The target is OsmC, an osmotically inducible protein from Archaea: MDGEVCWTADTGYIGETSGGKKFEIYSATSPSPMEMVLHAHAACSLIDVKDGLKHRIDNVDHITIKIESERATESPKVFTSITMKYIVKGTVPEKLVERLIESSHKKYCSVGNMITRSGTSLKWSLEMQTD

The starting design is a 94-residue minibinder: SFSGLSLAQMIEALLEIDERLEDRAARLRGGDGKGPLSPEDQAEIDELQRRIDKQWDRVFDQDFAEDGLHPYGLSEEELEDVYREIEDLDRFLQ

In silico complex, binder last:
């Protein structure tokens, strides 16, 4: 996996993936690097949960992850804890969603495993909504 | 499919098996299902839980591999073993 991040006075910080996808970084209208890591963690898990619900996708209205974090007070101010609240609106089995979240964090979420292997604690909860 | 079960059907079966294990543990606790289990009963529940959790992991491996979210699915032999383990668990917990 390759990529580029470039800064110029005209563009600010611009990332480009090896597939040519460009994105802005660290501006008034774009997230900081730490915000990108936090959201990438939640997105990685959301992708797993959504994919595991594919057999029932017509019964899923939306999936949201509310994220909170704490950072160390001293440099380099790494994440010390991350909390994820999953909100799943639909008529899918709660136990299936719980198993998907557990399996994502244990095995399939590469971003999350990189973060938790560094010592960052992770907690999650699930709220099922039916309407 | 050599088993005749789709992954969706295997997931449905495992959800039902999860529920049956919970029901069995409640019956073994007696009364209203809140008493402690004997060492022998606790060992039985723990082993069944381990077997069930293993099959969930294998089914998810295959299910995510079909969508490219996991690099390796199960071999045909491994899928046959998953199907047999699900049938054995279903029969044992009925």
């Amino acid at each position: 996996m390759d990529g580029e991040v470039c800064w110029t006075a005209d563009t600010g910080y611009i990332g480009e993936t090896s597939g040519g996808k460009k994105f802005e970084i660290y501006s008034a209208t774009s997230p900081s690097p730490m915000e990108m890591v936090l959201h990438a963690h939640a997105a990685c898990s959301l992708i797993d949960v959504k994919d595991g619900l594919k057999h029932r996708i017509d019964n899923v209205d939306h999936i949201t992850i509310k994220i909170e974090s704490e950072r160390a007070t001293e440099s380099p101010k790494v994440f010390t804890s991350i909390t994820m609240k999953y909100i799943v609106k639909g008529t899918v089995p709660e136990k299936l969603v719980e198993r998907l979240i557990e399996s994502s964090h244990k095995k399939y979420c590469s971003v999350g495993n990189m973060i938790t292997r560094s010592g960052t604690s992770l907690k999650w909860s699930l709220e099922m909504q039916t309407d | 499919s050599f088993s005749g079960l789709s992954l969706a059907q295997m997931i449905e079966a495992l959800l039902e098996i999860d529920e049956r294990l919970e029901d069995r543990a409640a019956r073994l606790r007696g009364g209203d299902g809140k008493g402690p289990l004997s060492p022998e009963d606790q060992a039985e529940i723990d082993e069944l839980q381990r077997r069930i959790d293993k099959q969930w992991d294998r089914v998810f491996d295959q299910d995510f591999a079909e969508d490219g979210l996991h690099p390796y699915g199960l071999s045909e032999e491994e899928l046959e073993d998953v199907y047999r383990e699900i049938e054995d668990l279903d029969r044992f917990l009925q």

The site is mostly helical. One stretch of the target, from Ile47 to Arg56, mixes acidic and basic side chains. Another, from Pro93 to Tyr108, sets Leu96 and Leu100 among lysines and Arg99. The binder meets them with its first two helices and the loop after the second. All structures and outcomes here are computed predictions, not measurements.

D67S+R91N likely makes a better binder than the starting design. The binder's Asp67, on helix 2, forms a salt bridge with target Lys54 but sits close to the like charge of target Asp51. Serine hydrogen-bonds to both. Relief of that repulsion is a plausible explanation, since binder position 91 on helix 3 makes no lasting contact, but the mutations are not tested separately. Both carry forward in the current lead.

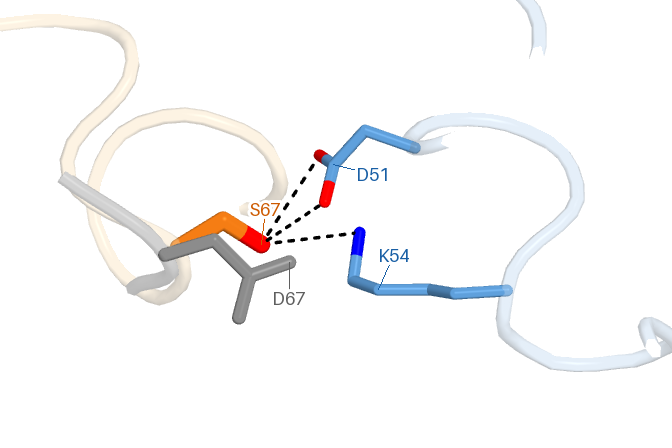
D67S beside Asp51 and Lys54, with the old side chain gray, the new one orange and target residues blue. These views use one predicted model apiece and draw its polar contacts as dashes; only those that persist from model to model count as bonds in the text.

Introduce F64L and what you get is a decline in predicted binding. Phe64, on binder helix 2, lies against target Asp48, Asp51, Gly52 and Tyr108. Leucine reaches only Asp51 and Tyr108. Glycine leaves room on a helix surface, and a broad ring probably fills that room better.

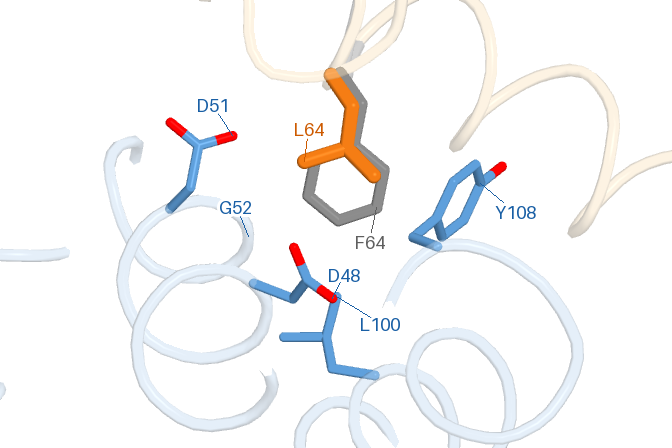
F64L with target Asp48, Asp51, Gly52, Leu100 and Tyr108.

Per the model, binding moves upward after L7T, and this variant becomes the current lead. Leu7, on binder helix 1, has no stable target contact, and threonine only grazes target His55. Elsewhere, binder His70 gains a hydrogen bond to target Asp48, binder Tyr72 settles against target Lys107, and binder Ser67 trades its hydrogen bond to target Lys54 for packing. The benefit may therefore be indirect.

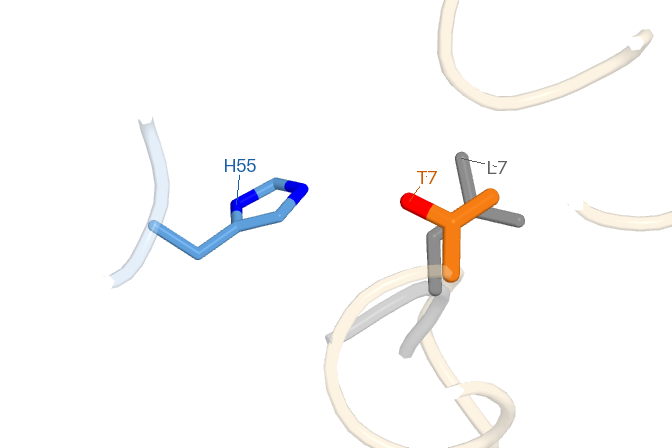
L7T beside target His55.

For E12D, the predicted direction of binding is upward. Glutamate and the shorter aspartate both form a salt bridge from binder helix 1 to target Arg56, so the contacts do not explain the gain. The mutation joins the current lead.

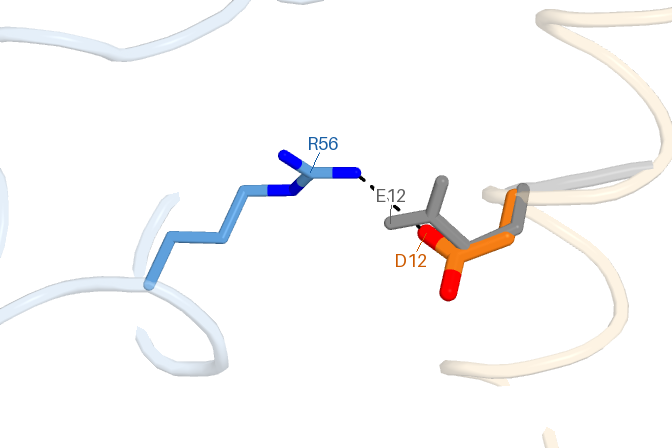
E12D beside target Arg56.

The F60T variant shows reduced binding in the model. Phe60, on binder helix 2, nestles among target Leu96, Arg99, Leu100, Ser103 and Tyr108. The small, polar threonine keeps only Tyr108, presumably leaving the target's leucines poorly covered.

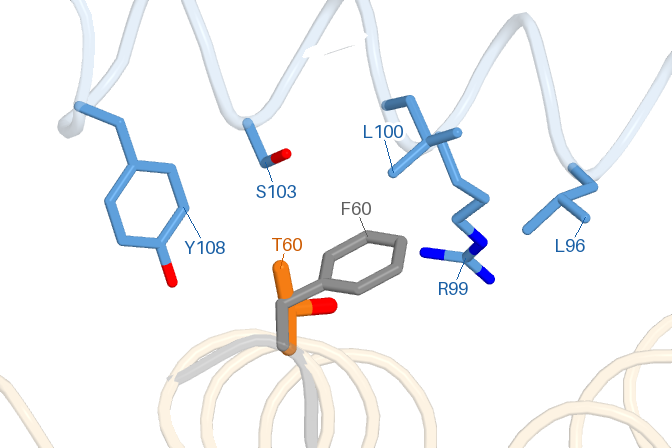
F60T with target Leu96, Arg99, Leu100, Ser103 and Tyr108.

With T7H+W56D, the design is predicted to bind far worse. Histidine at binder position 7 brushes target His55, as threonine does. On helix 2, binder Trp56 covers target Leu96 and Arg99, whereas aspartate leaves Leu96 and forms a salt bridge with Arg99. Binder Asp53 loses its own bridge to that arginine, while binder Asp18 gains one to target Lys95. Lost hydrophobic packing is a likely cost, though either mutation could contribute.

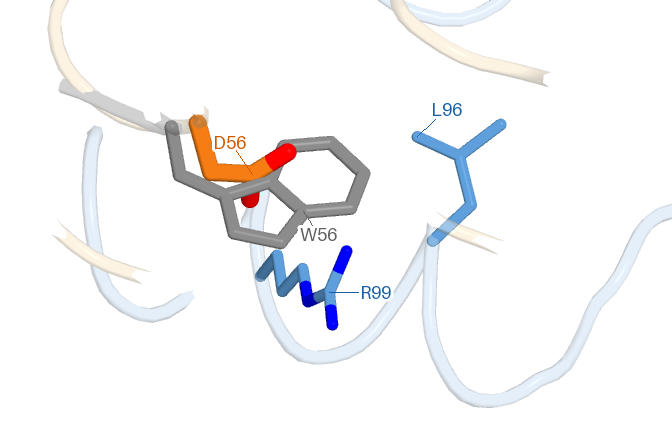
W56D with target Leu96 and Arg99.

W56Y likely gives a poorer binder than the current lead. Tyrosine still rests against target Arg99 but misses Leu96. An aromatic ring alone seems insufficient here, where tryptophan's larger indole spans both residues.

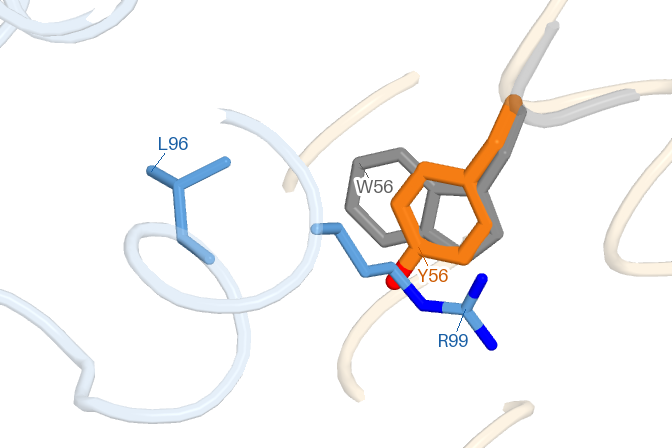
W56Y with target Leu96 and Arg99.

Introduce F64Y+L69E and predicted binding falls steeply. Tyrosine keeps the packing partners of binder Phe64 and adds a hydrogen bond to the backbone of target Asp48. In the binder's loop, Leu69 lies against target Ile47 and Asp51, while glutamate hardly reaches Asp51. Binder His70 also loses its bond to Asp48, and binder Tyr72 leaves target Lys107 and Tyr108. An acid near this acidic patch may unsettle the loop, but its effect cannot be separated from the tyrosine's.

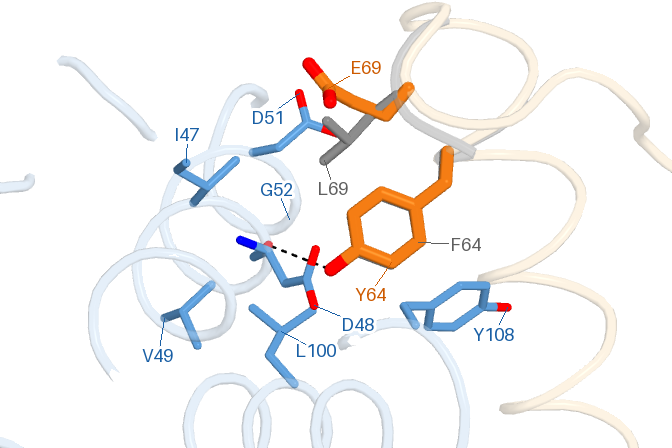
F64Y+L69E with target Ile47, Asp48, Val49, Asp51, Gly52, Leu100 and Tyr108.

After D63P, modelled binding moves sharply downward. Asp63, on binder helix 2, forms a salt bridge with target Lys54 and both packs against and hydrogen-bonds to target His55. The variant cannot be placed reliably on the target, so its contacts are unknown. Proline lacks both the charge and a backbone NH, and may well distort the helix.

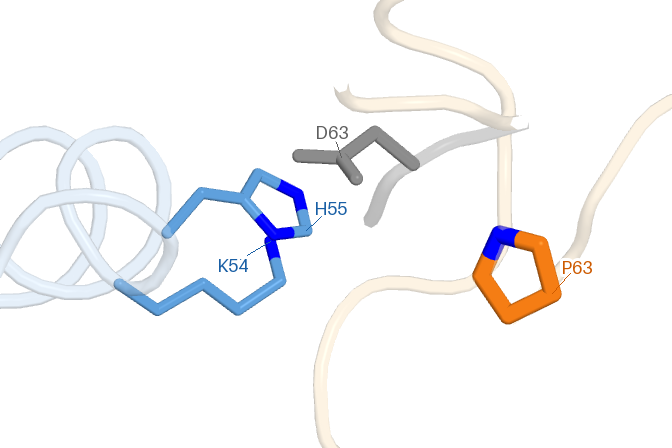
D63P laid onto the current lead's pose, with target Lys54 and His55.

For D61Y, the forecast is a large drop in binding. Asp61, on binder helix 2, pairs with target Lys107 and hydrogen-bonds to target Tyr108. Tyrosine retains only a backbone hydrogen bond to Tyr108. Binder Phe60, Phe64 and Leu69 also lose touch with target Tyr108, Asp48 and Ile47, respectively, suggesting that the aspartate helps seat its neighbors.

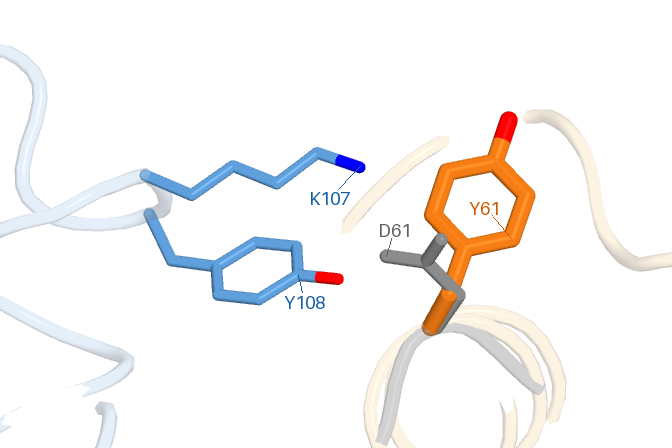
D61Y with target Lys107 and Tyr108.

The L69R variant shows weaker predicted binding. Arginine preserves the loop's packing against target Ile47 and Asp51 and adds a salt bridge to Asp48, while binder Phe64 picks up target Leu100. However, binder His70 loses its bond to Asp48, and binder Tyr72 comes away from target Lys107 and Tyr108. The new charge pair apparently does not repay those losses.

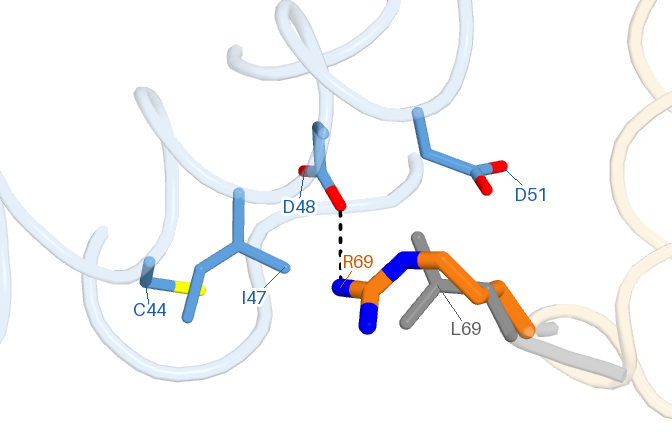
L69R with target Cys44, Ile47, Asp48 and Asp51.

With H70V, the design is expected to bind worse. Valine in this binder loop still touches target Tyr108 but cannot replace histidine's hydrogen bond to target Asp48. Binder Phe64 also loses Asp48, and binder Tyr72 loses its packing. Histidine may act as a polar tether for the loop.

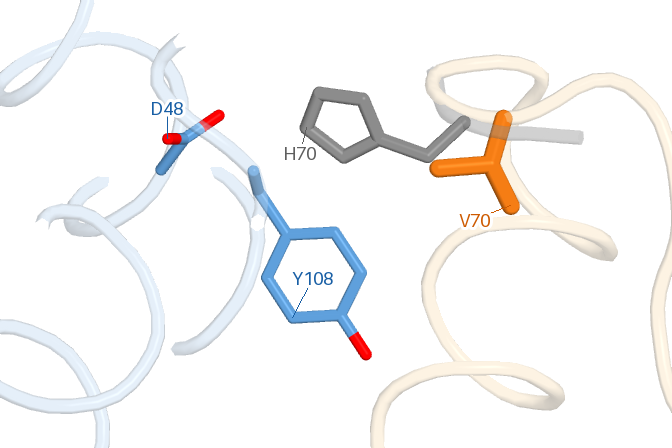
H70V with target Asp48 and Tyr108.

F64M is likely a poorer binder than the current lead. Methionine keeps target Asp48 and Tyr108 but gives up Asp51 and Gly52. On the binder, the His70 hydrogen bond and Tyr72 packing disappear, and Asp63 ends up near the like charge of target Asp51. As with leucine, a nonpolar chain seems an incomplete substitute for the flat ring.

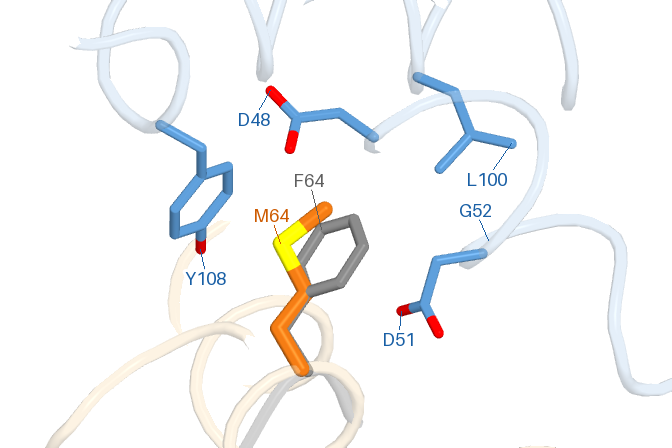
F64M with target Asp48, Asp51, Gly52, Leu100 and Tyr108.

Introduce F60I and you get a large decline in computed binding. Isoleucine contacts target Arg99 and Ser103 but misses Leu96, Leu100 and Tyr108, and binder Asp61, Phe64 and Tyr72 lose some of their contacts too. Like threonine, it branches close to the backbone and probably lacks phenylalanine's reach.

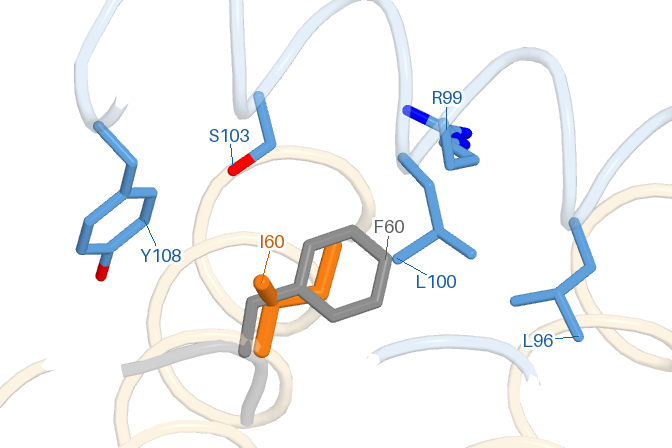
F60I with target Leu96, Arg99, Leu100, Ser103 and Tyr108.

Per the model, F60W moves binding far below that of the current lead. Tryptophan keeps all of phenylalanine's partners, yet binder Ile11 and Trp56 lose target Leu96, binder Leu15 loses target Pro93, and binder Asp63 approaches target Asp51. The bulkier ring may wedge the surrounding surfaces apart.

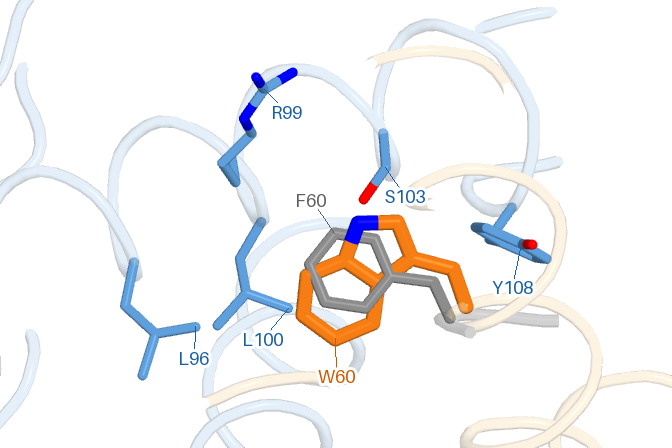
F60W with target Leu96, Arg99, Leu100, Ser103 and Tyr108.

For P71D, the prediction is essentially no change in binding. Neither residue at this binder loop position makes a lasting target contact, which fits the result. The current lead keeps its proline.

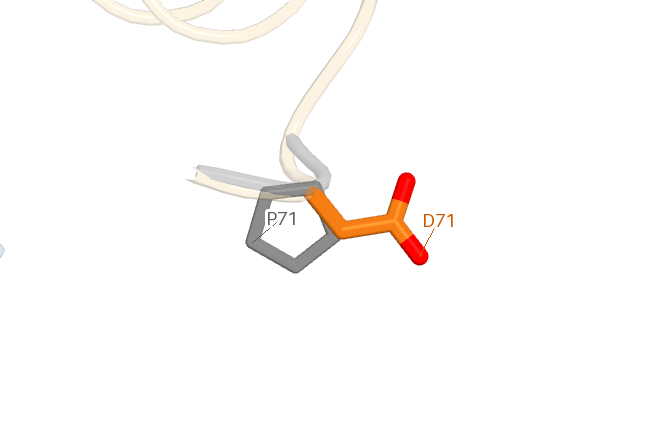
P71D, with no target residue close enough to draw.

The L15D+D18Q variant shows greatly reduced binding in the model. On binder helix 1, Leu15 rests against target Pro93, Lys95 and Leu96, and aspartate exchanges this for a salt bridge to target Arg56. Binder Asp18 lies against Lys95 and pairs with target Arg99, whereas glutamine offers only a hydrogen bond to that arginine. Lost nonpolar cover and lost charge pairing could both matter.

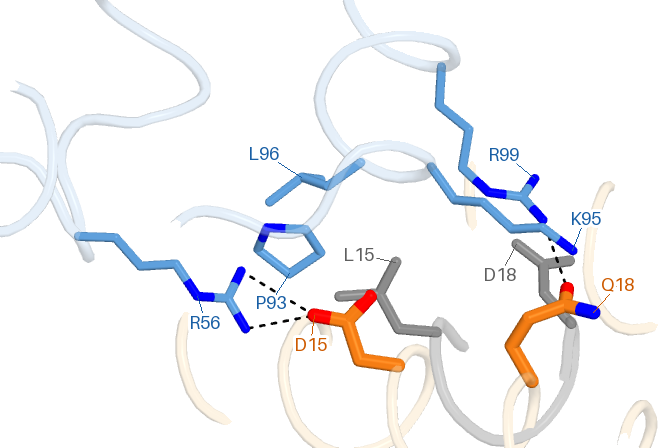
L15D+D18Q with target Arg56, Pro93, Lys95, Leu96 and Arg99.

The best design overall carries L7T+E12D+D67S+R91N. It has a confidently modelled interface and is predicted to bind far better than the start.

Its sequence is: SFSGLSTAQMIDALLEIDERLEDRAARLRGGDGKGPLSPEDQAEIDELQRRIDKQWDRVFDQDFAESGLHPYGLSEEELEDVYREIEDLDNFLQ

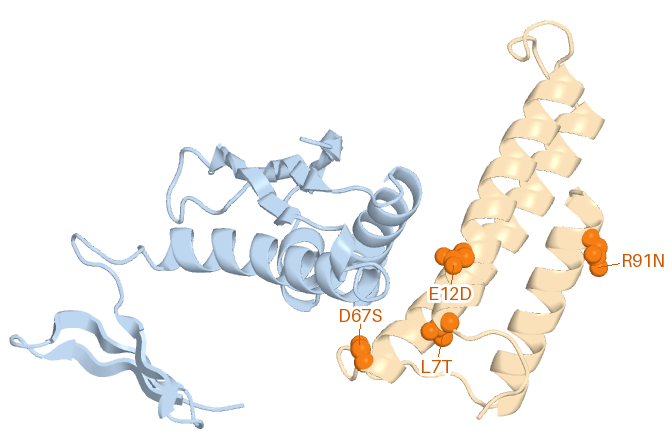
The final complex, with the target pale blue, the binder pale orange and side chains that differ from the start as orange spheres.

Against this target, the predictions favor a closely fitted aromatic core on binder helix 2: Trp56 across target Leu96 and Arg99, Phe60 between the target's leucines and Tyr108, and Phe64 over target Gly52. Smaller or non-aromatic replacements fare worse, as does a larger ring at position 60. The binder's Ile11, Leu15 and Leu69 extend the nonpolar contact.

Around that core, the predictions favor acids facing the target's bases: binder Asp61 at Lys107, Asp63 at Lys54, Asp12 at Arg56, and Asp18 and Asp53 at Arg99. Near target Asp48 and Asp51, the preferred design uses hydrogen-bond donors, His70 and Ser67, and at the binder's edge it has threonine over leucine at position 7. The changes to avoid are proline within helix 2, probably extra acid near target Asp51, and new salt bridges that come at the expense of existing packing.